# Designing a minibinder against a GatB/YqeY protein

The target was a GatB/YqeY domain-containing protein from Myxococcus, possibly a single domain of it. The binding site lay mainly along one helix, running from a stretch rich in charged side chains to a patch of alanines, leucines and a tyrosine.

Target sequence: MRTMQEWKTTLRAALKDALRTRSAPASAVLREVLAALDNAEAPDVSTAAPPPVEGTIAGSAEGLGSGEVPRLALTPEAVSAIIEREVRERRDAVALYVSLGKNDEANVLRAQLDVLLELQRK

The starting design was a helical minibinder of 63 residues: SEEERRQVRRVASALPESLRRTFYRLVESDLEKGITLEEIFRQLAALGKSHGSRFNFFRRAAQ

The predicted pose of the binder on its target:
């Protein structure tokens, strides 16, 4: 299962290629997905952190973060869930736009969906 | 208007989460084209009345 850093590297490379080839649908979806990962990685930190473990760093996940919350990479499972959410939204959006007869908009979303599905297969 | 924004939010809250962002984008796009909010909701409600439609939530939300 792909790590968050592997996903970000893949997404950034695909974005660079989409910009080079001037694919507006691809660059838009890739930017949106990267933003979704960034938002999930850096949650609102206004909430107080739990107190530190007394004088030890070993097993520090239990007590780390008093006053300062370290940024933690998303697990591969969490990243995969975000990607799957983005795919599901586009599948549902395509169905809606097709049902309304808005085929140009549906085709844009279909192109975006194809980009995400291709990246999931790699 | 404020009343229209309240109505849009009410409809959005009744949608599956996977369609909320799409709904806001659809409304914004159609309003920019000069389609009234009343017409937008009428078209969406018509989808919800279709037999076997997966869009039944628009019918109830637009009422």
């Amino acid at each position: 299962m792909r790590t968050m850093q592997e996903w970000k590297t893949t997404l950034r490379a695909a974005l660079k290629d989409a910009l080079r080839t001037r694919s507006a649908p691809a660059s838009a979806v890739l930017r949106e997905v990267l933003a979704a990962l960034d938002n999930a990685e850096a949650p609102d930190v206004s909430t107080a952190a739990p107190p530190p473990v007394e004088g030890t760093i070993a097993g520090s996940a239990e007590g780390l973060g008093s006053g300062e919350v370290p940024r933690l990479a998303l697990t591969p499972e969490a990243v995969s869930a975000i990607i799957e959410r983005e795919v599901r939204e586009r599948r549902d959006a395509v169905a809606l736009y097709v049902s309304l007869g808005k085929n140009d908009e549906a085709n844009v979303l279909r192109a975006q969906l194809d980009v995400l599905l291709e990246l999931q297969r790699k | 208007s404020e009343e229209e924004r309240r109505q849009v939010r009410r409809v959005a809250s009744a949608l599956p989460e996977s369609l909320r962002r799409t709904f806001y984008r659809l409304v914004e796009s159609d309003l920019e084209k000069g389609i009234t909010l009343e017409e937008i909701f009428r078209q969406l409600a018509a989808l919800g009345k279709s037999h076997g439609s997966r869009f039944n939530f628009f019918r109830r939300a637009a009422q």

All structures and binding outcomes here were predicted by computation, and none was measured. Each mutant was made from the best design so far and compared with it, and its changes were kept only if it did better.

## The leucine patch and its surroundings

The first mutant changed leucine 47 to valine in the binder's third helix, where the leucine had rested against the target's Ser99 and Leu100. The change made for a better predicted binder and was kept. Valine held the same contacts, although the binder's Phe55 lost touch with target Ser99. A shorter hydrophobic side chain may simply have fitted more comfortably.

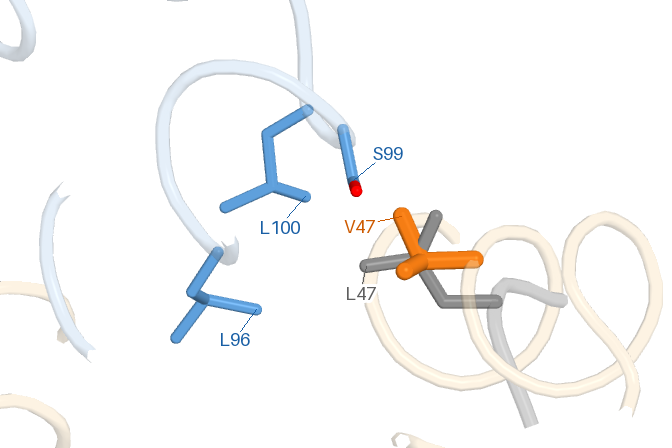
Leucine 47 to valine, with the old side chain in gray, the new one in orange, and target Leu96, Ser99 and Leu100 in blue. In every panel, a dashed line is a polar contact in that particular model; some don't hold up in repeat predictions, and the text doesn't count them.

Arginine 9 to glutamate reversed a charge in the binder's first helix, at a position with no steady target contact. It seemed to leave predicted affinity lower. The glutamate made no contact either, so the interface offered no direct explanation.

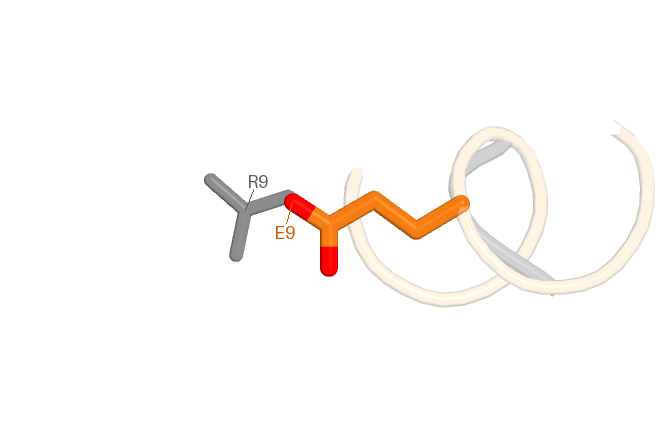
Arginine 9 to glutamate, with no target residue near enough to show.

Next came aspartate 30 to tyrosine, histidine 51 to threonine and phenylalanine 58 to isoleucine. The aspartate had formed a salt bridge with target Lys102, the phenylalanine had leaned on target Leu96, and the histidine had no regular partner. Together the changes badly hurt predicted binding, and the binder could not be placed with confidence. Losing a charge pair along with aromatic packing was a plausible cause.

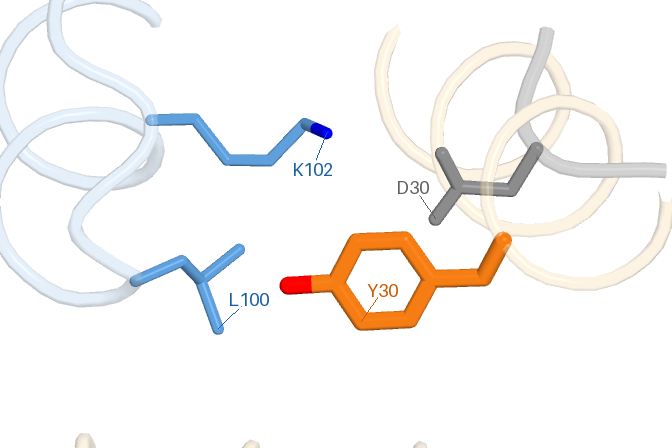
Aspartate 30 to tyrosine, beside target Leu100 and Lys102.

Asparagine 56 to aspartate altered a residue in the binder's fourth helix that had no lasting contact with the target. This mutant was predicted to underperform the best design so far. The aspartate also found no partner, leaving the loss unexplained by contacts, though added negative charge may have suited the acidic site poorly.

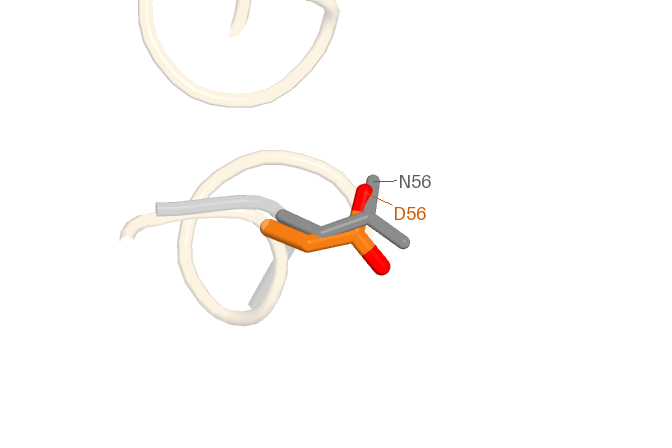
Asparagine 56 to aspartate, with no target residue close by.

Another mutant combined leucine 19 to phenylalanine, arginine 25 to tyrosine and phenylalanine 55 to tryptophan. On the target, the leucine had touched Asp92, the arginine had paired with Glu32 while lying near Arg90, and the phenylalanine had covered Ala95 and Leu96. In modelled binding, this was a large step backward.

The new rings at 19 and 55 kept the old partners, but the tyrosine only grazed target Tyr97. Binder His51 gained contact with target Ser99, while binder Arg54 lost its salt bridge to target Asp92. The extra bulk may have shifted the interface at the expense of its charge pairs.

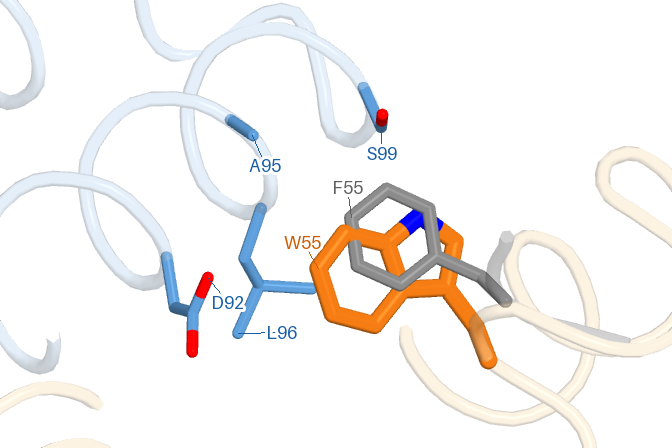
Phenylalanine 55 to tryptophan, with target Asp92, Ala95, Leu96 and Ser99.

Glutamine 43 to phenylalanine came with histidine 51 to asparagine and phenylalanine 55 to valine. The glutamine had brushed target Leu100, the histidine had no steady contact, and the phenylalanine had sat over target Ala95 and Leu96. The set made for a far worse predicted binder, with no reliable bound arrangement. Valine may have been too small to replace the ring, but its effect was not isolated.

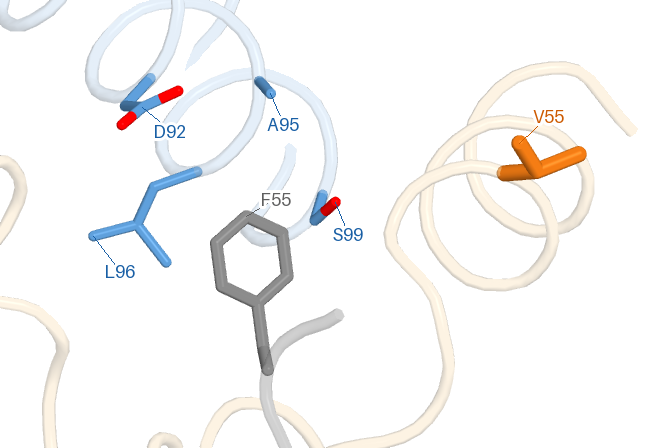
Phenylalanine 55 to valine, laid onto the earlier design's pose, with target Asp92, Ala95, Leu96 and Ser99.

## The binder's second helix and the loops by target Asp92

Glutamate 28 to alanine removed a charge from the binder's second helix, at a spot that did not engage the target. It appeared to leave predicted affinity about where it was. Alanine made no contact either, which suggested that shedding negative charge was not enough in itself. The glutamate stayed.

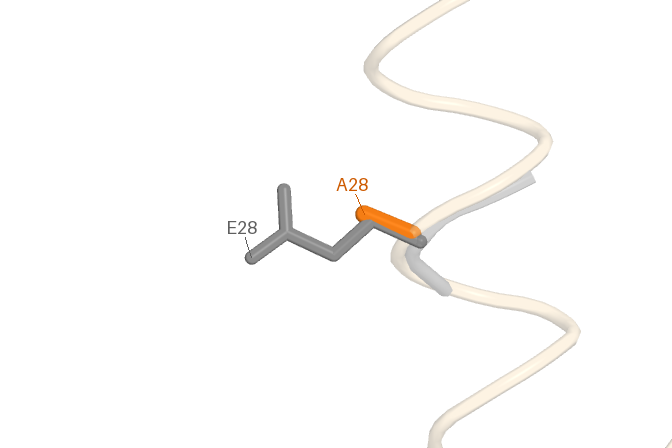
Glutamate 28 to alanine, with no target residue within drawing distance.

Serine 18 to alanine, leucine 19 to lysine and arginine 54 to glutamate all involved target Asp92. The serine had hydrogen-bonded to it while touching target Glu89, the leucine had packed against it, and the arginine had formed a salt bridge with it. The combination sharply hurt computed binding.

The new lysine paired with Asp92, but the alanine scarcely reached Glu89 and the glutamate had no partner. Fresh contacts from binder Leu26 to target Leu100 and from binder His51 to target Ser99 did not compensate. The original polar network was probably worth more than its replacement.

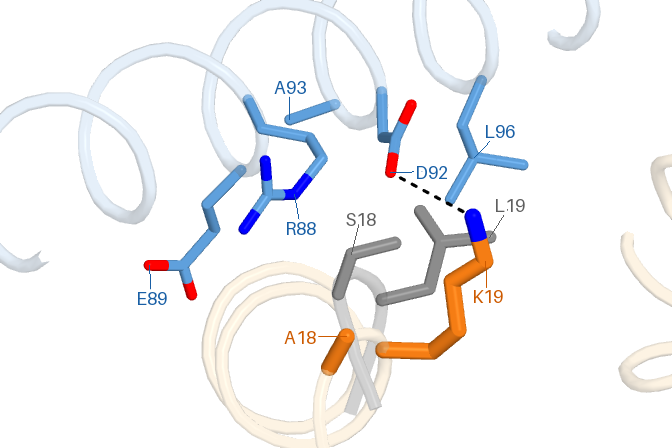
Leucine 19 to lysine and serine 18 to alanine, with target Arg88, Glu89, Asp92, Ala93 and Leu96.

Arginine 25 to lysine was tried with histidine 51 to glutamine and phenylalanine 58 to aspartate. The arginine had bridged to target Glu32, the histidine had been unengaged, and the phenylalanine had pressed on target Leu96. The mutant fell far short of the best design so far in predicted binding. Lysine preserved the bridge and glutamine hydrogen-bonded to target Ser99, but aspartate let go of Leu96. That lost hydrophobic packing was the likeliest cause.

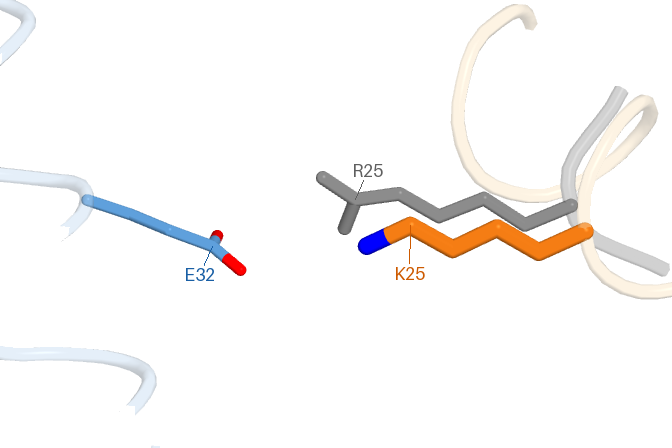
Arginine 25 to lysine, beside target Glu32.

Serine 18 to lysine, made alone, replaced the small loop residue that touched target Glu89 and hydrogen-bonded to target Asp92. For predicted binding, it was a major setback. Yet the lysine formed a salt bridge with Asp92, and binder Leu26 gained contact with target Leu96 and Leu100. The position seemed to need serine's compact hydrogen bond more than a complementary charge.

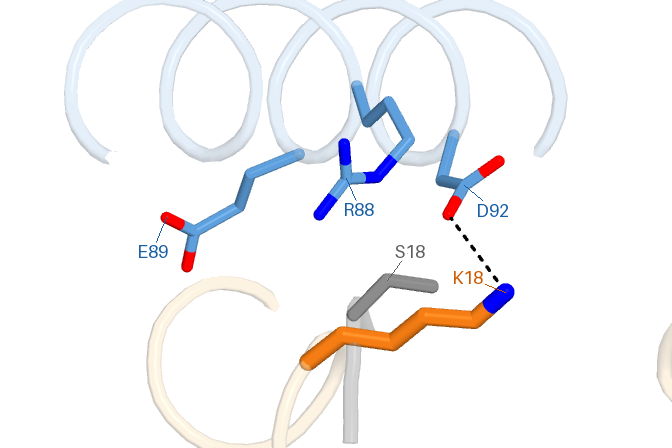
Serine 18 to lysine, with target Arg88, Glu89 and Asp92.

The next changes were aspartate 30 to tyrosine, valine 47 to isoleucine and arginine 54 to tyrosine. On the target, the aspartate had paired with Lys102, the valine had met Ser99 and Leu100, and the arginine had paired with Asp92. They made for a much poorer binder in the prediction.

Isoleucine kept the valine's contacts, and binder Leu26 reached target Leu100. The tyrosine at 30 lay against Lys102, and the one at 54 hydrogen-bonded to Asp92. These neutral contacts were probably weak substitutes for salt bridges, though the larger residue at 47 may also have contributed.

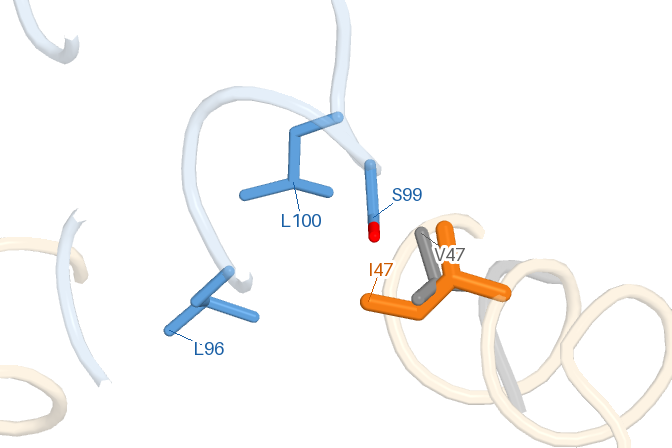
Valine 47 to isoleucine, with target Leu96, Ser99 and Leu100.

## Along the target helix, from Glu86 to Leu100

Arginine 21 to isoleucine was combined with leucine 44 to alanine and phenylalanine 55 to methionine. The arginine had bridged target Glu86 and Glu89, the leucine had touched target Leu100, and the phenylalanine had covered target Ala95 and Leu96. The changes seemed to leave predicted affinity far lower, and no trustworthy complex emerged. Charge pairing and hydrophobic packing had probably both suffered.

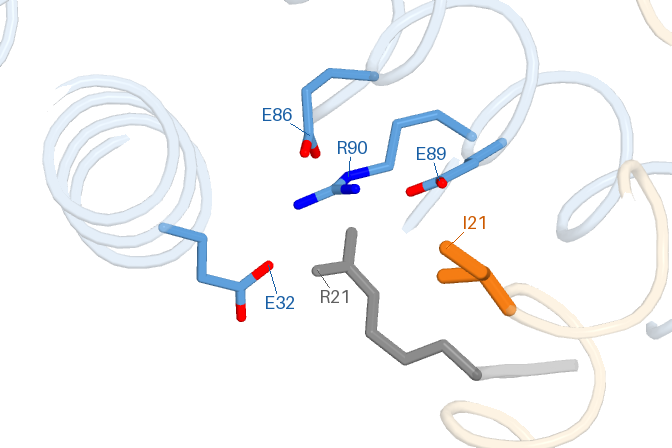
Arginine 21 to isoleucine, with target Glu32, Glu86, Glu89 and Arg90.

Threonine 22 to glutamate changed a binder residue nestled against target Ala93 and Tyr97. On its own, it greatly hurt modelled binding. The glutamate retained those contacts and even hydrogen-bonded to Tyr97. A likely explanation was the cost of drawing a charged group out of water onto a largely nonpolar surface, close to the target's own acids.

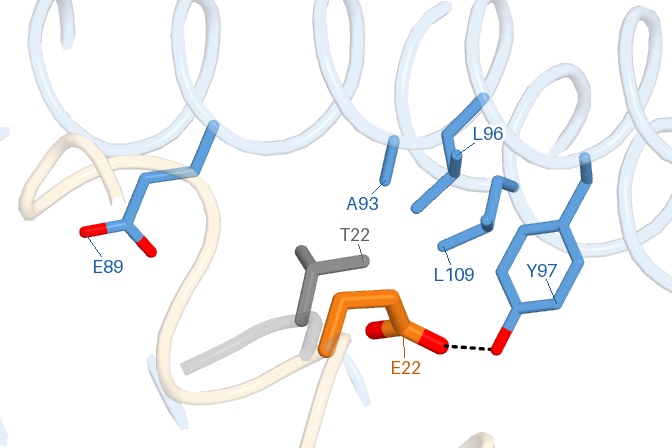
Threonine 22 to glutamate, with target Glu89, Ala93, Leu96, Tyr97 and Leu109.

Glutamate 28 to aspartate shortened a binder side chain that had no steady partner on the target. The mutant roughly matched the best design so far in predicted binding and was not kept. The aspartate carried the same charge and stayed out of the interface, so the target presumably met much the same surface.

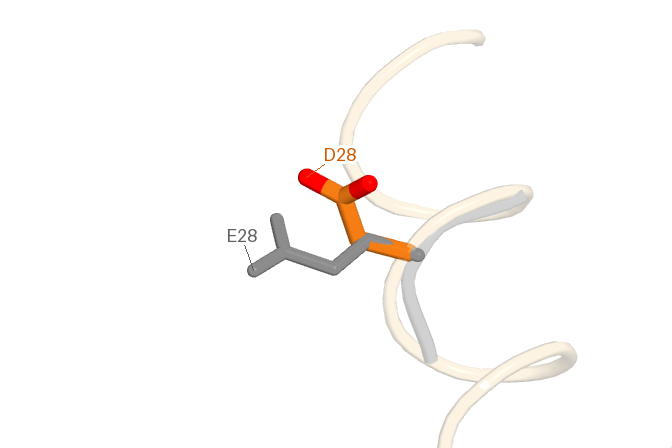
Glutamate 28 to aspartate, with no target residue near enough to show.

Leucine 26 to methionine came with glutamine 43 to phenylalanine and valine 47 to tyrosine. On the target, the leucine had rested on Tyr97, the glutamine had skimmed Leu100, and the valine had met Ser99 and Leu100. In computed binding, this was a long step backward, and the binder's placement became uncertain. Crowding by the new rings around Leu100 was one possible reason.

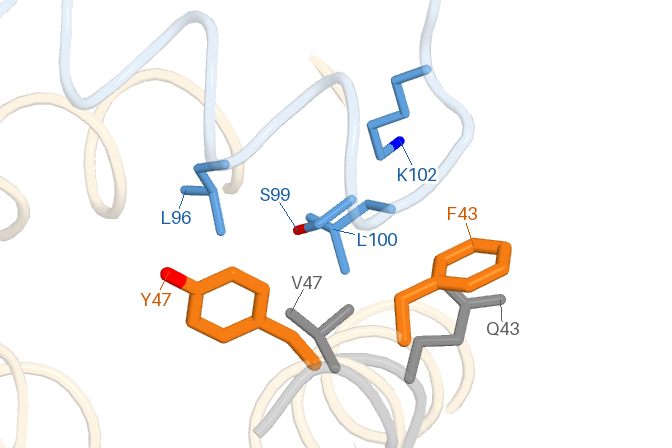
Valine 47 to tyrosine and glutamine 43 to phenylalanine, with target Leu96, Ser99, Leu100 and Lys102.

## The charged edges of the interface

Tyrosine 24 to histidine, arginine 25 to lysine and alanine 62 to isoleucine were made together. Only the arginine had engaged the target, pairing with its Glu32 while sitting near its like-charged Arg90. The changes made for a better predicted binder, and all were carried forward.

The histidine and isoleucine made no steady target contact, and the lysine only lightly touched target Glu32 and Tyr97. Less repulsion from Arg90 may have helped, as might effects on the binder's own fold. The same lysine had appeared in a much worse mutant, however, and no single change could be given the credit.

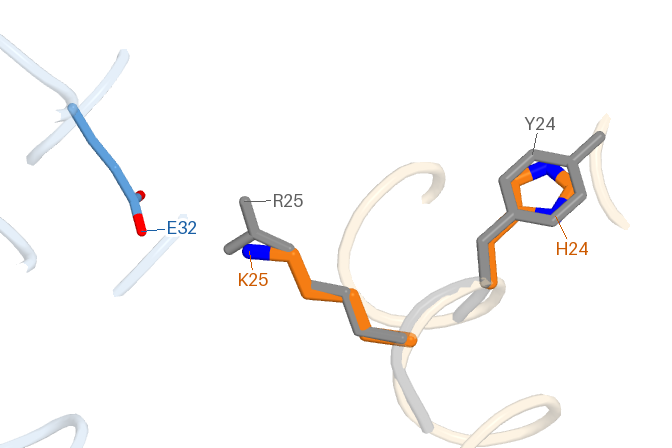
Arginine 25 to lysine and tyrosine 24 to histidine, with target Glu32.

From that design came leucine 19 to arginine, aspartate 30 to lysine and histidine 51 to glycine. The leucine had touched target Asp92, the aspartate had paired with target Lys102, and the histidine by now rested on target Ser99. Predicted affinity appeared to end up far lower, with no dependable docking. Placing a lysine opposite Lys102 could have turned attraction into repulsion, and glycine may have loosened its loop.

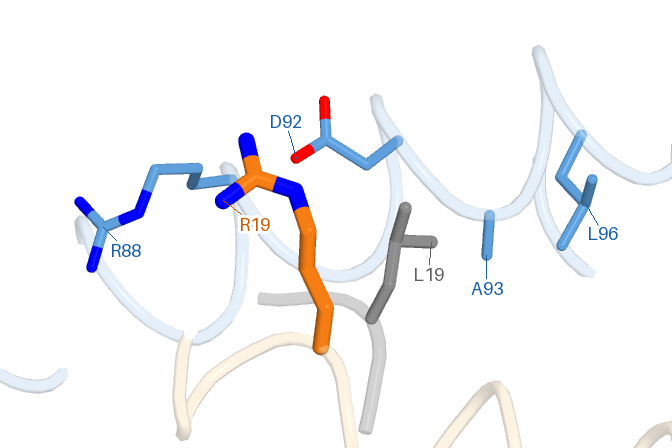
Leucine 19 to arginine, laid onto the earlier design's pose, with target Arg88, Asp92, Ala93 and Leu96.

Serine 18 to histidine was joined by arginine 21 to lysine and valine 47 to asparagine. On the target, the serine had contacted Arg88, Glu89 and Asp92, the arginine had bridged Glu86 and Glu89, and the valine had met Ser99 and Leu100. The set severely hurt predicted binding and left the bound position unresolved. A bulkier residue at 18 and a polar one at 47 were both plausible causes.

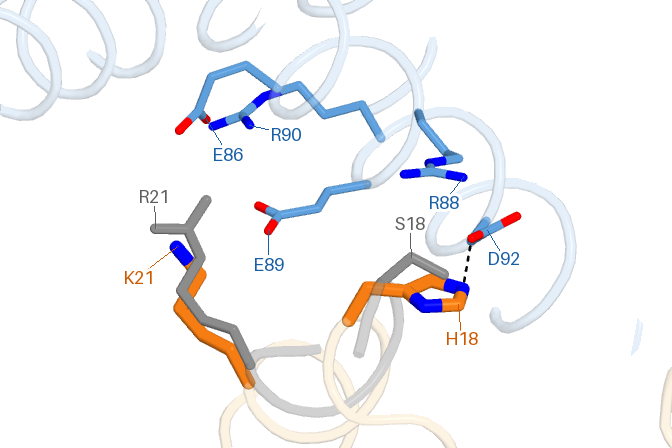
Serine 18 to histidine and arginine 21 to lysine, with target Glu86, Arg88, Glu89, Arg90 and Asp92.

Glutamate 28 to alanine was then tried in the updated binder, where the glutamate still had no target partner. The mutant was predicted to bind about as well as the best design so far and was not kept. Alanine again made no contact, consistent with a position that had little part in binding.

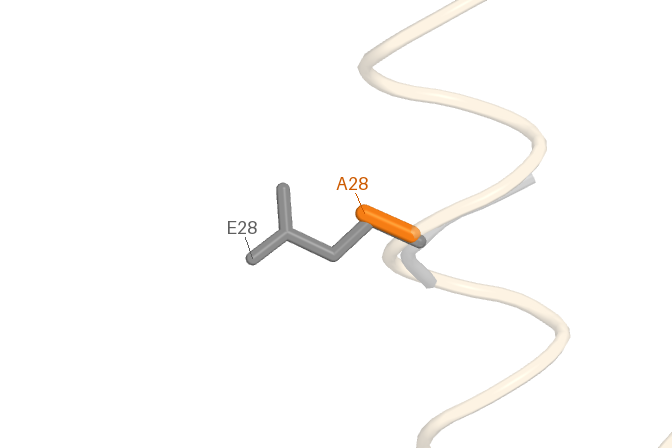
Glutamate 28 to alanine, with no target residue close by.

## What this target wants from a binder

The best design overall carried leucine 47 to valine, tyrosine 24 to histidine, arginine 25 to lysine and alanine 62 to isoleucine. It was predicted to bind far better than the starting design, with a confidently modelled interface.

Its sequence was: SEEERRQVRRVASALPESLRRTFHKLVESDLEKGITLEEIFRQLAAVGKSHGSRFNFFRRAIQ

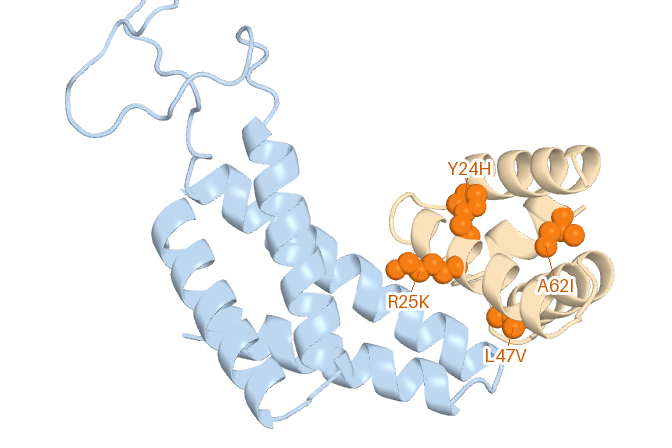
The whole final complex, with the target in pale blue, the binder in pale orange and the side chains that differ from the start as orange spheres.

The predictions favored hydrophobic side chains of well-matched size over the target's nonpolar patch. The binder's Phe55 and Phe58 covered target Leu96, its Leu26 met target Tyr97, and its Leu44 and Val47 met target Leu100. Compact residues suited binder positions 47 and 22: valine beat leucine at the first, and threonine, against target Ala93, far outdid glutamate at the second.

Around that patch, they favored specific polar partners. The binder's Arg21 paired with target Glu86 and Glu89, its Ser18 and Arg54 held target Asp92 with its Leu19 packed alongside, and its Asp30 and Lys33 paired with target Lys102 and Glu105, respectively. Of these, only the small serine was tested by a single change.

The predictions argued against a long side chain at binder position 18 and against new acids at 9, 22 or 56. With less certainty, since the changes came in groups, they also disfavored trading salt bridges for aromatic rings or replacing the phenylalanines over the patch. An added hydrogen bond or salt bridge was no guarantee of better predicted binding, so size and surroundings deserve as much attention as charge.